The target is a DUF427 domain-containing protein from Actinomycetota.

Target sequence: MVEAAFNGHVIARSGDILIVEGNHYFPPADVEARFLKRSWLKTLCPWKGIASYYTIEVSGATGRNAAWTYRHPSPLARRIKNHVAFSGDVRVVEV

Starting antibody Fv, with heavy (HC) and light (LC) chains each numbered sequentially: VH: EVQLVQSGAEVKKPGSSVKVSCKASGGTGSNSYISWVRQAPGQGLEWMGAIIVIFDKTNYAQKFQGRVTITADESTSTAYMELSSLRSEDTAVYYCARFNIMYGMTFYWGQGTLVTVSS VL: NFMLTQPHSVSESPGKTVTISCTRSSGSIKYEFVQWYQQRPGSAPTTVIYEDDKRPSGVPDRFSGSIDSSSNSASLTISGLKTEDEADYYCQSIEFFSVSMIFGGGTKLTVL

Predicted starting complex, target first:
């Protein structure tokens, strides 16, 4: 079981995470979407595709571009479609 | 419509190395995932390793780790697989297989390269 | 890593329909795309199905692919069998974490 926390609040919790290149990818159903605001930022990973970012907002604290997802991944990365990963501003721990 | 043309058949002695080339006609670029797959006589397909060319990222099957090296030369649209410390059980047809990571996962295969390892 | 298991051989008469199964040993069959390859004797493999159920240009529509989550398997179905369909058939998927190709053991199709 892995939890992601920001500003003392659990924003994701899952027993079904995927670890890719050191990042924990949470299934979308296990993420508290109410804390995630869409961001304009996009980045390109040549083998995973285009990442879309979220800004996390919890109890007055803001984690700018602190989460990302692949909505239309390359065929090599179908497994992580719509999973959410978090930057180092978010505490990710096993519980 | 990508054609993959591999280098010709080789006869090798045990303990030597072989380097097989795979050239894409049609100017395939850095967006390639290229695998090397071998097939011993009468056997199935065995994955050896792959390269994601734009990322220069290689992964090898554990069975071949330390003996196989996969590289690509983008300027010539050619990938290479080198297998060292050859033994008789390495006798097989060696294939390259490629798809473009910007499109669907439709693999195109080279014609195969027979490598015979005998004393 | 997972394994893909296929029957060793199948046979059927011309004009009939055959289905070749491909069962994944661990993790869901839906996690990664499944490809199917045809290999005639002395020839390189060629793709007949990609991304579970799609046909490359030039592959006849009597070839079809499907996924069954309940049995954790993929299937290649060939209807209207012709003698030229006699070949070995391999399923293949990607092991996501290592980005490696995983092949089934292959199925010899005999058209009698």
């Amino acid at each position: 079981m892995v939890e992601a926390a920001f500003n003392g609040h659990v924003i994701a919790r899952s027993g079904d995470i995927l670890i890719v290149e050191g990042n924990h990818y949470f299934p979308p159903a296990d993420v508290e979407a109410r804390f995630l605001k869409r961001s304009w930022l996009k980045t390109l990973c040549p083998w995973k595709g285009i990442a879309s970012y979220y800004t996390i907002e919890v109890s007055g604290a803001t984690g700018r571009n602190a989460a990302w997802t692949y909505r239309h991944p390359s065929p090599l990365a179908r497994r992580i479609k719509n999973h959410v990963a978090f930057s180092g501003d978010v505490r990710v721990v096993e519980v | 419509e990508v054609q993959l043309v591999q280098s010709g058949a080789e006869v090798k002695k045990p303990g030597s190395s072989v380097k097989v080339s795979c050239k894409a006609s049609g100017g395939t670029g850095s967006n390639s995932y290229i695998s090397w797959v071998r097939q011993a006589p009468g056997q199935g397909l065995e994955w050896m390793g792959a390269i994601i060319v734009i990322f220069d990222k290689t992964n090898y099957a554990q069975k071949f780790q330390g003996r196989v090296t996969i590289t690509a030369d983008e300027s010539t649209s050619t990938a290479y697989m080198e297998l060292s410390s050859l033994r008789s059980e390495d006798t097989a047809v060696y294939y390259c297989a490629r798809f473009n990571i910007m499109y669907g996962m439709t693999f195109y295969w080279g014609q195969g390269t027979l490598v015979t390892v005998s004393s | 890593n997972f394994m893909l298991t296929q029957p060793h051989s199948v046979s059927e008469s011309p004009g009939k329909t055959v289905t070749i199964s491909c069962t994944r040993s661990s993790g869901s069959i839906k996690y990664e795309f499944v490809q199917w390859y045809q290999q005639r004797p002395g020839s390189a493999p060629t793709t007949v199905i990609y991304e579970d159920d799609k046909r490359p240009s030039g592959v006849p529509d009597r070839f079809s692919g499907s996924i069954d989550s309940s049995s954790n398997s993929a299937s290649l179905t060939i209807s209207g069998l012709k003698t030229e369909d006699e070949a070995d058939y391999y399923c293949q998927s990607i092991e996501f974490f290592s980005v490696s190709m995983i092949f089934g053991g292959g199925t010899k199709l005999t058209v009698l």

All structures and binding effects here are computed, and none has been checked by experiment.

## LC F97L

Problem: LC Phe97, in CDR-L3, rests against target Leu18. What happens when F97L replaces the ring with a smaller, branched side chain?

Solution: Predicted affinity is about the same, so the starting design remains the template, the best design so far. Leucine contacts target Val20 instead, and one hydrophobic contact probably makes up for the other.

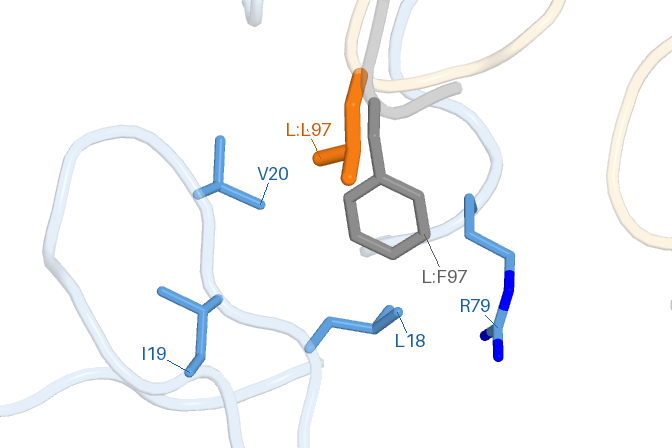
LC F97L, with the old side chain in gray, the new one in orange, and target Leu18, Ile19, Val20 and Arg79 in blue. In every panel, a dashed line is a polar contact in that particular model; a bond that most other predictions lack is treated as absent in the text.

## HC M105L

Problem: HC Met105, in CDR-H3, lies against target Pro75 and Leu76. Does the similarly hydrophobic M105L serve as well?

Solution: Computed binding goes down, and methionine stays. The mutant cannot be placed reliably on the target, but the flexible, unbranched methionine may fit where leucine cannot.

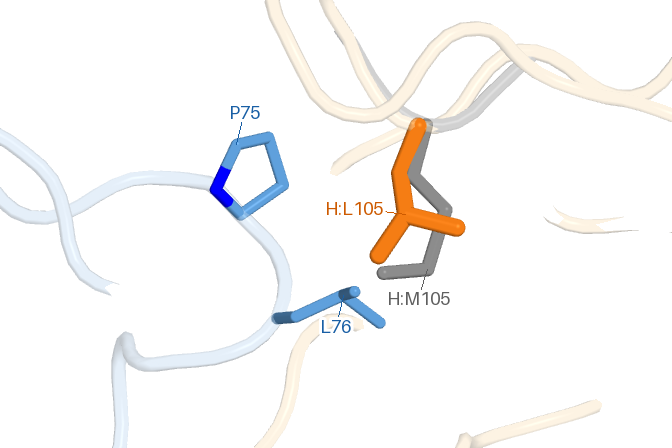
HC M105L beside target Pro75 and Leu76.

## LC F33E

Problem: LC Phe33, in CDR-L1, contacts target Pro75 and Arg78. How does F33E, which puts an acid near that arginine, fare?

Solution: The edit is predicted to impair binding severely and is dropped. No dependable bound structure emerges. A carboxylate is probably a poor substitute for a ring that covers both target residues.

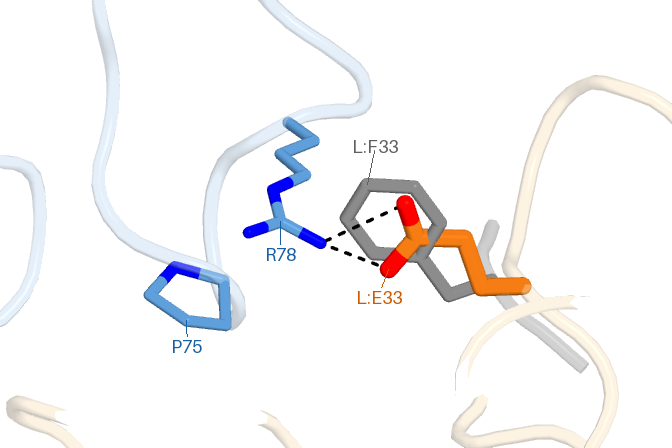
LC F33E with target Pro75 and Arg78.

## LC Y31E

Problem: LC Tyr31, in CDR-L1, leans on target Arg79. What follows when Y31E trades the ring for a charge opposite to the arginine's?

Solution: Predicted affinity falls sharply, so tyrosine is retained. The new contacts are uncertain, but an attraction screened by water may be worth less than broad aromatic packing.

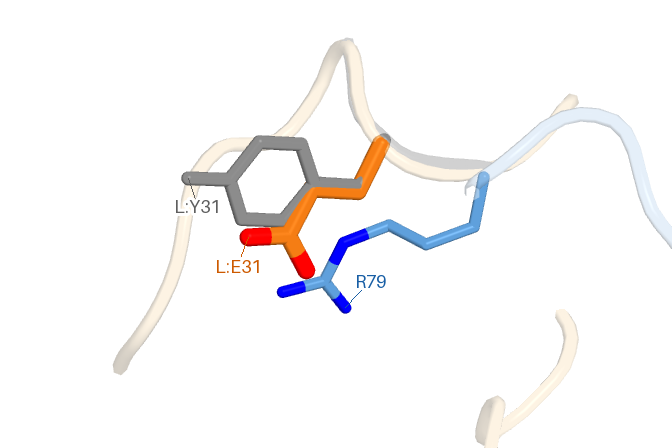
LC Y31E, overlaid on the template's pose, with target Arg79.

## LC D52S

Problem: LC Asp52, in CDR-L2, forms a salt bridge with target Arg78. What does the small, polar serine of D52S do here?

Solution: The calculation disfavors it, and aspartate stays. Although the mutant's position is uncertain, neutral serine cannot form a salt bridge, which likely accounts for the loss.

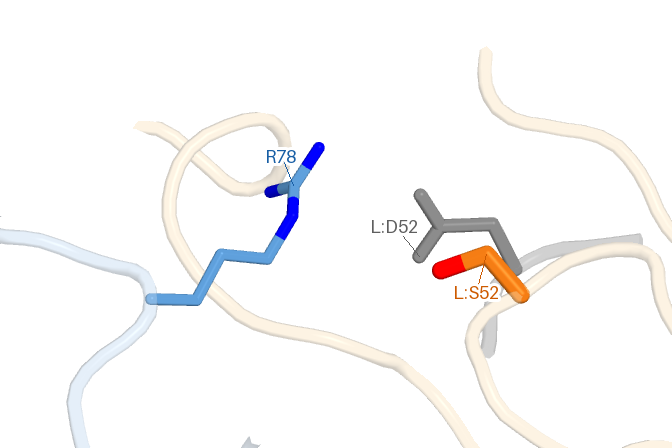
LC D52S next to target Arg78.

## LC V99L

Problem: LC Val99, in CDR-L3, touches target Leu76. What is the effect of adding one carbon with V99L?

Solution: Predicted affinity rises, and this mutant becomes the template. Leucine reaches target Trp47 as well as Leu76, and LC Ile94 now also meets target Leu76. The longer side chain seems to fill this hydrophobic patch more completely.

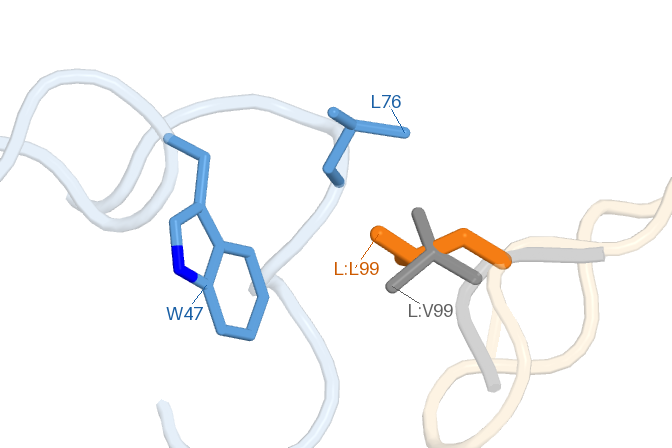
LC V99L with target Trp47 and Leu76.

## HC F55V

Problem: HC Phe55, in CDR-H2, sits against target Pro46 and Trp47. How does the interface respond when F55V shrinks it?

Solution: Computed binding goes up, and the edit joins LC V99L in the template. Valine keeps only the target Pro46 contact, but HC Ile52 settles against target Trp47 and HC Ile54 against target Pro46, as in the starting design. Less bulk may let these neighbors sit closer.

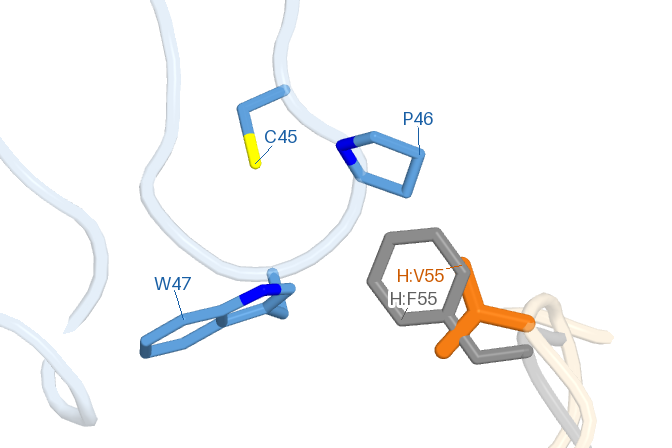
HC F55V near target Cys45, Pro46 and Trp47.

## LC E32D

Problem: LC Glu32, in CDR-L1, only grazes target Arg78 and Arg79. Does it matter if E32D holds the same charge on a shorter side chain?

Solution: The mutant is expected to be a weaker binder and is set aside. Aspartate brushes only target Arg78. LC Lys30 gains a backbone hydrogen bond to that arginine, while HC Ile52 loses target Trp47. The lost packing and shorter reach may outweigh the new bond.

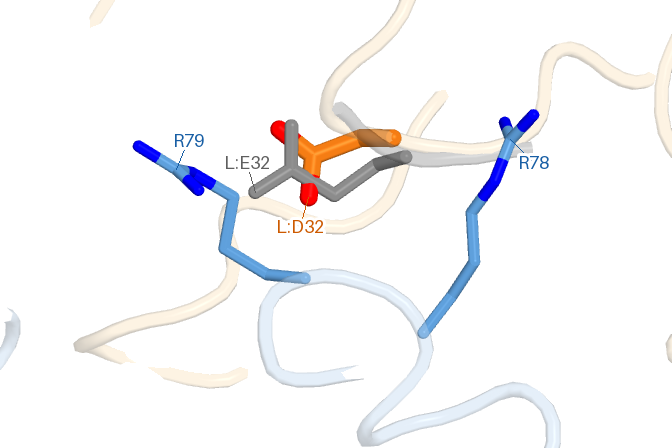
LC E32D beside target Arg78 and Arg79.

## HC Y33R

Problem: HC Tyr33, in CDR-H1, contacts target Leu76. What comes of Y33R, which brings a long, positively charged side chain?

Solution: Computed binding drops steeply, and the template is unchanged. Arginine still touches target Leu76, but HC Phe99 loses target Pro75 and HC Ile101 loses target Leu76. A charge beside this nonpolar patch probably unsettles CDR-H3.

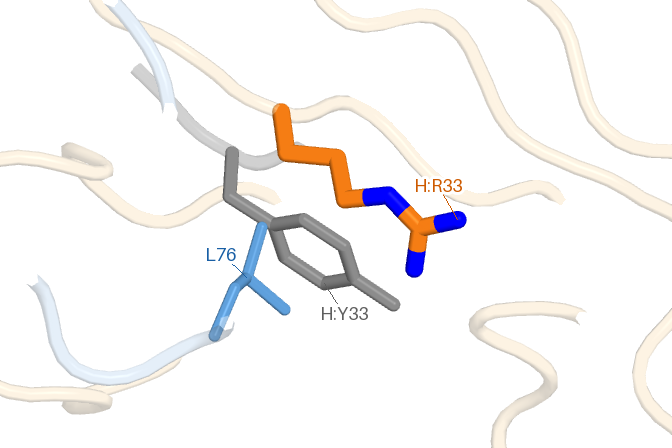
HC Y33R with target Leu76.

## LC Y31D

Problem: LC Tyr31 still lies against target Arg79. How does Y31D, with an acid shorter than glutamate, compare with the template?

Solution: It is strongly disfavored by the calculation and is discarded. There is no trustworthy model of its contacts, but heavy losses with both acids suggest that the tyrosine's packing matters more than opposite charge.

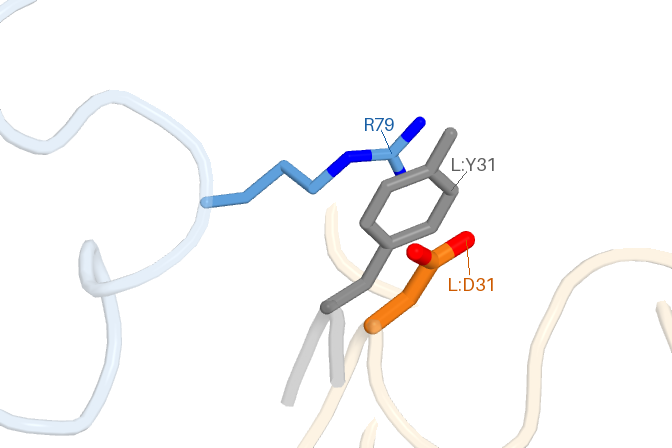
LC Y31D next to target Arg79.

## HC Y33F

Problem: HC Tyr33 rests on target Leu76. What changes when Y33F removes just its hydroxyl?

Solution: Predicted affinity holds roughly steady, and the template keeps tyrosine. Phenylalanine maintains the contact with target Leu76, although LC Leu99 loses its own. The ring appears to matter more than the hydroxyl.

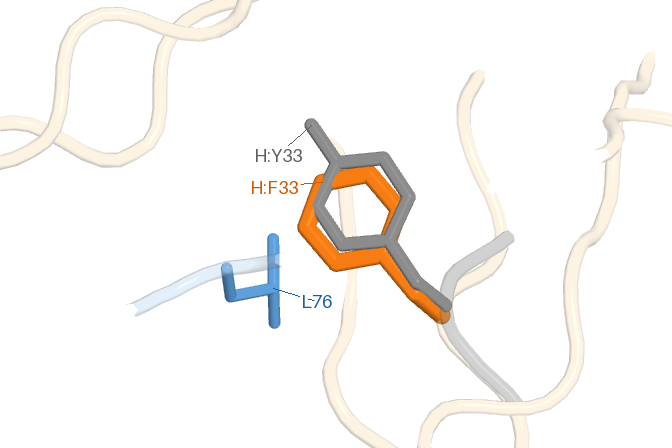
HC Y33F beside target Leu76.

## LC F33Y

Problem: LC Phe33 covers target Pro75 and Arg78. What changes when F33Y adds a hydroxyl?

Solution: The edit is predicted to improve binding and enters the template. Tyrosine preserves both contacts, and LC Lys30 gains a backbone hydrogen bond to target Arg78. That bond also appears in the disfavored LC E32D, so it may help only when the surrounding packing survives.

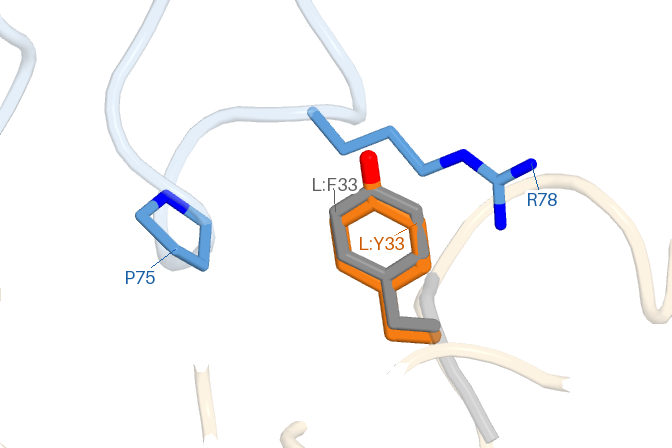
LC F33Y with target Pro75 and Arg78.

## LC F97Y

Problem: LC Phe97 contacts target Leu18. What does the same added hydroxyl do here, in F97Y?

Solution: Predicted affinity falls, so phenylalanine stays. Tyrosine merely skims target Leu18 and Ile19. HC Ile101 and LC Ile94 lose target Leu76, and LC Phe96 loses target Trp47. In exchange, HC Ile52 meets target Leu76 and HC Ile101 makes a backbone hydrogen bond to target Ser74. The hydroxyl may suit this nonpolar strand poorly, shifting the interface at a net cost.

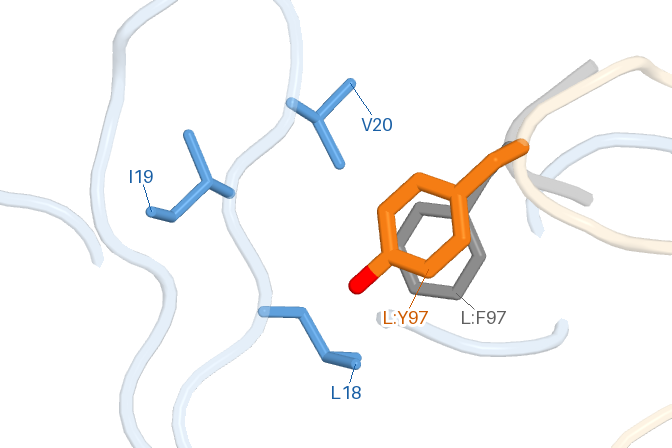
LC F97Y near target Leu18, Ile19 and Val20.

## HC I101V

Problem: HC Ile101, in CDR-H3, touches target Leu76. Does trimming one carbon with I101V make a difference?

Solution: Computed binding is essentially unchanged, and isoleucine is retained. Valine still reaches target Leu76, so the extra carbon seems to contribute little.

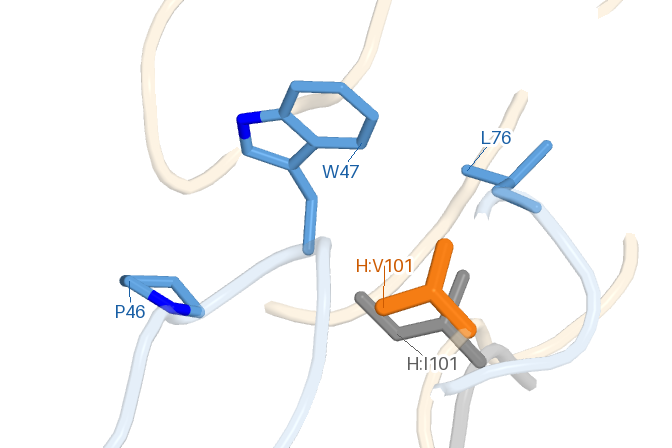
HC I101V with target Pro46, Trp47 and Leu76.

## LC E51W

Problem: LC Glu51, in CDR-L2, makes only glancing contact with target Pro75. What happens when E51W puts a large aromatic group there?

Solution: The mutant is expected to bind more weakly and is not kept. Tryptophan does lie against target Pro75, but HC Met105 loses both that residue and target Leu76. The bulky ring probably displaces packing more useful than its own.

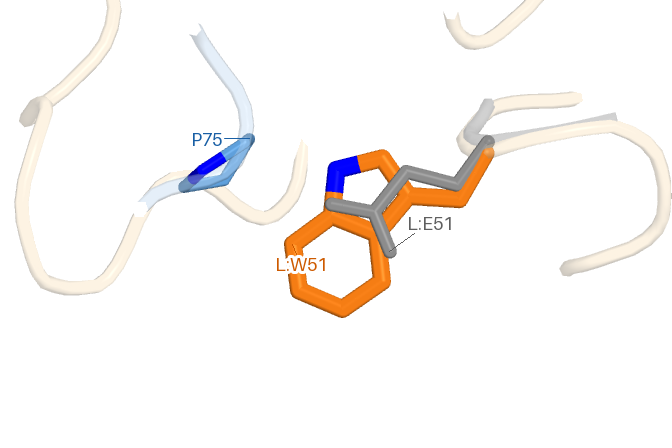
LC E51W beside target Pro75.

## The resulting design

The best design overall carries LC V99L, HC F55V and LC F33Y. It is predicted to bind far more strongly than the start, and its interface is modeled with confidence.

Final sequence: VH: EVQLVQSGAEVKKPGSSVKVSCKASGGTGSNSYISWVRQAPGQGLEWMGAIIVIVDKTNYAQKFQGRVTITADESTSTAYMELSSLRSEDTAVYYCARFNIMYGMTFYWGQGTLVTVSS VL: NFMLTQPHSVSESPGKTVTISCTRSSGSIKYEYVQWYQQRPGSAPTTVIYEDDKRPSGVPDRFSGSIDSSSNSASLTISGLKTEDEADYYCQSIEFFSLSMIFGGGTKLTVL

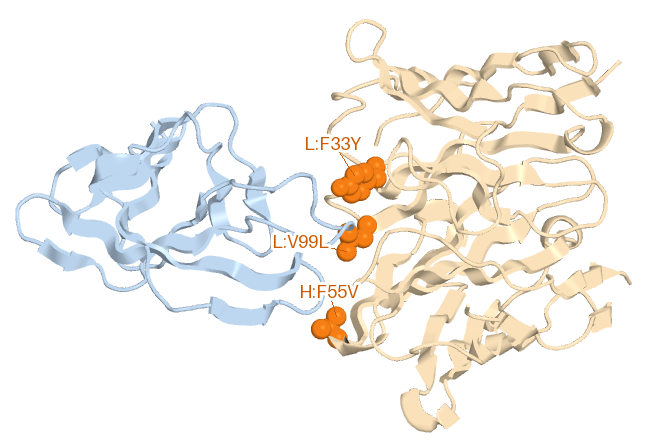
The whole final complex, with the target in pale blue, the binder in pale orange and the side chains that differ from the start as orange spheres.

## What this target wants

The predictions favor a close hydrophobic fit around the target loop bearing Pro75 and Leu76. HC Tyr33, Phe99, Ile101 and Met105 gather there with LC Ile94, Phe96 and Leu99. Tyrosine or phenylalanine suits HC 33, and isoleucine or valine suits HC 101, while methionine is preferred to leucine at HC 105. LC Phe96 also spans target Val20, Trp47, Ala77, Arg79 and Ile80, though no mutant tests it.

Around target Pro46 and Trp47, the calculation favors aliphatic side chains sized to fit: leucine at LC 99, and valine at HC 55 alongside HC Ile52 and Ile54. For the target strand from Leu18 to Val20, it favors nonpolar phenylalanine or leucine at LC 97.

At target Arg78 and Arg79, predicted binding is best with tyrosines at LC 31 and 33, glutamate at LC 32 and a salt bridge from LC Asp52, accompanied by the backbone hydrogen bond from LC Lys30.

The predictions argue against swapping those rings for acids merely because arginine is near, or removing the salt bridge. They also disfavor arginine at HC 33, tyrosine at LC 97, and bulk at LC 51 or HC 55 that comes at the expense of neighboring contacts.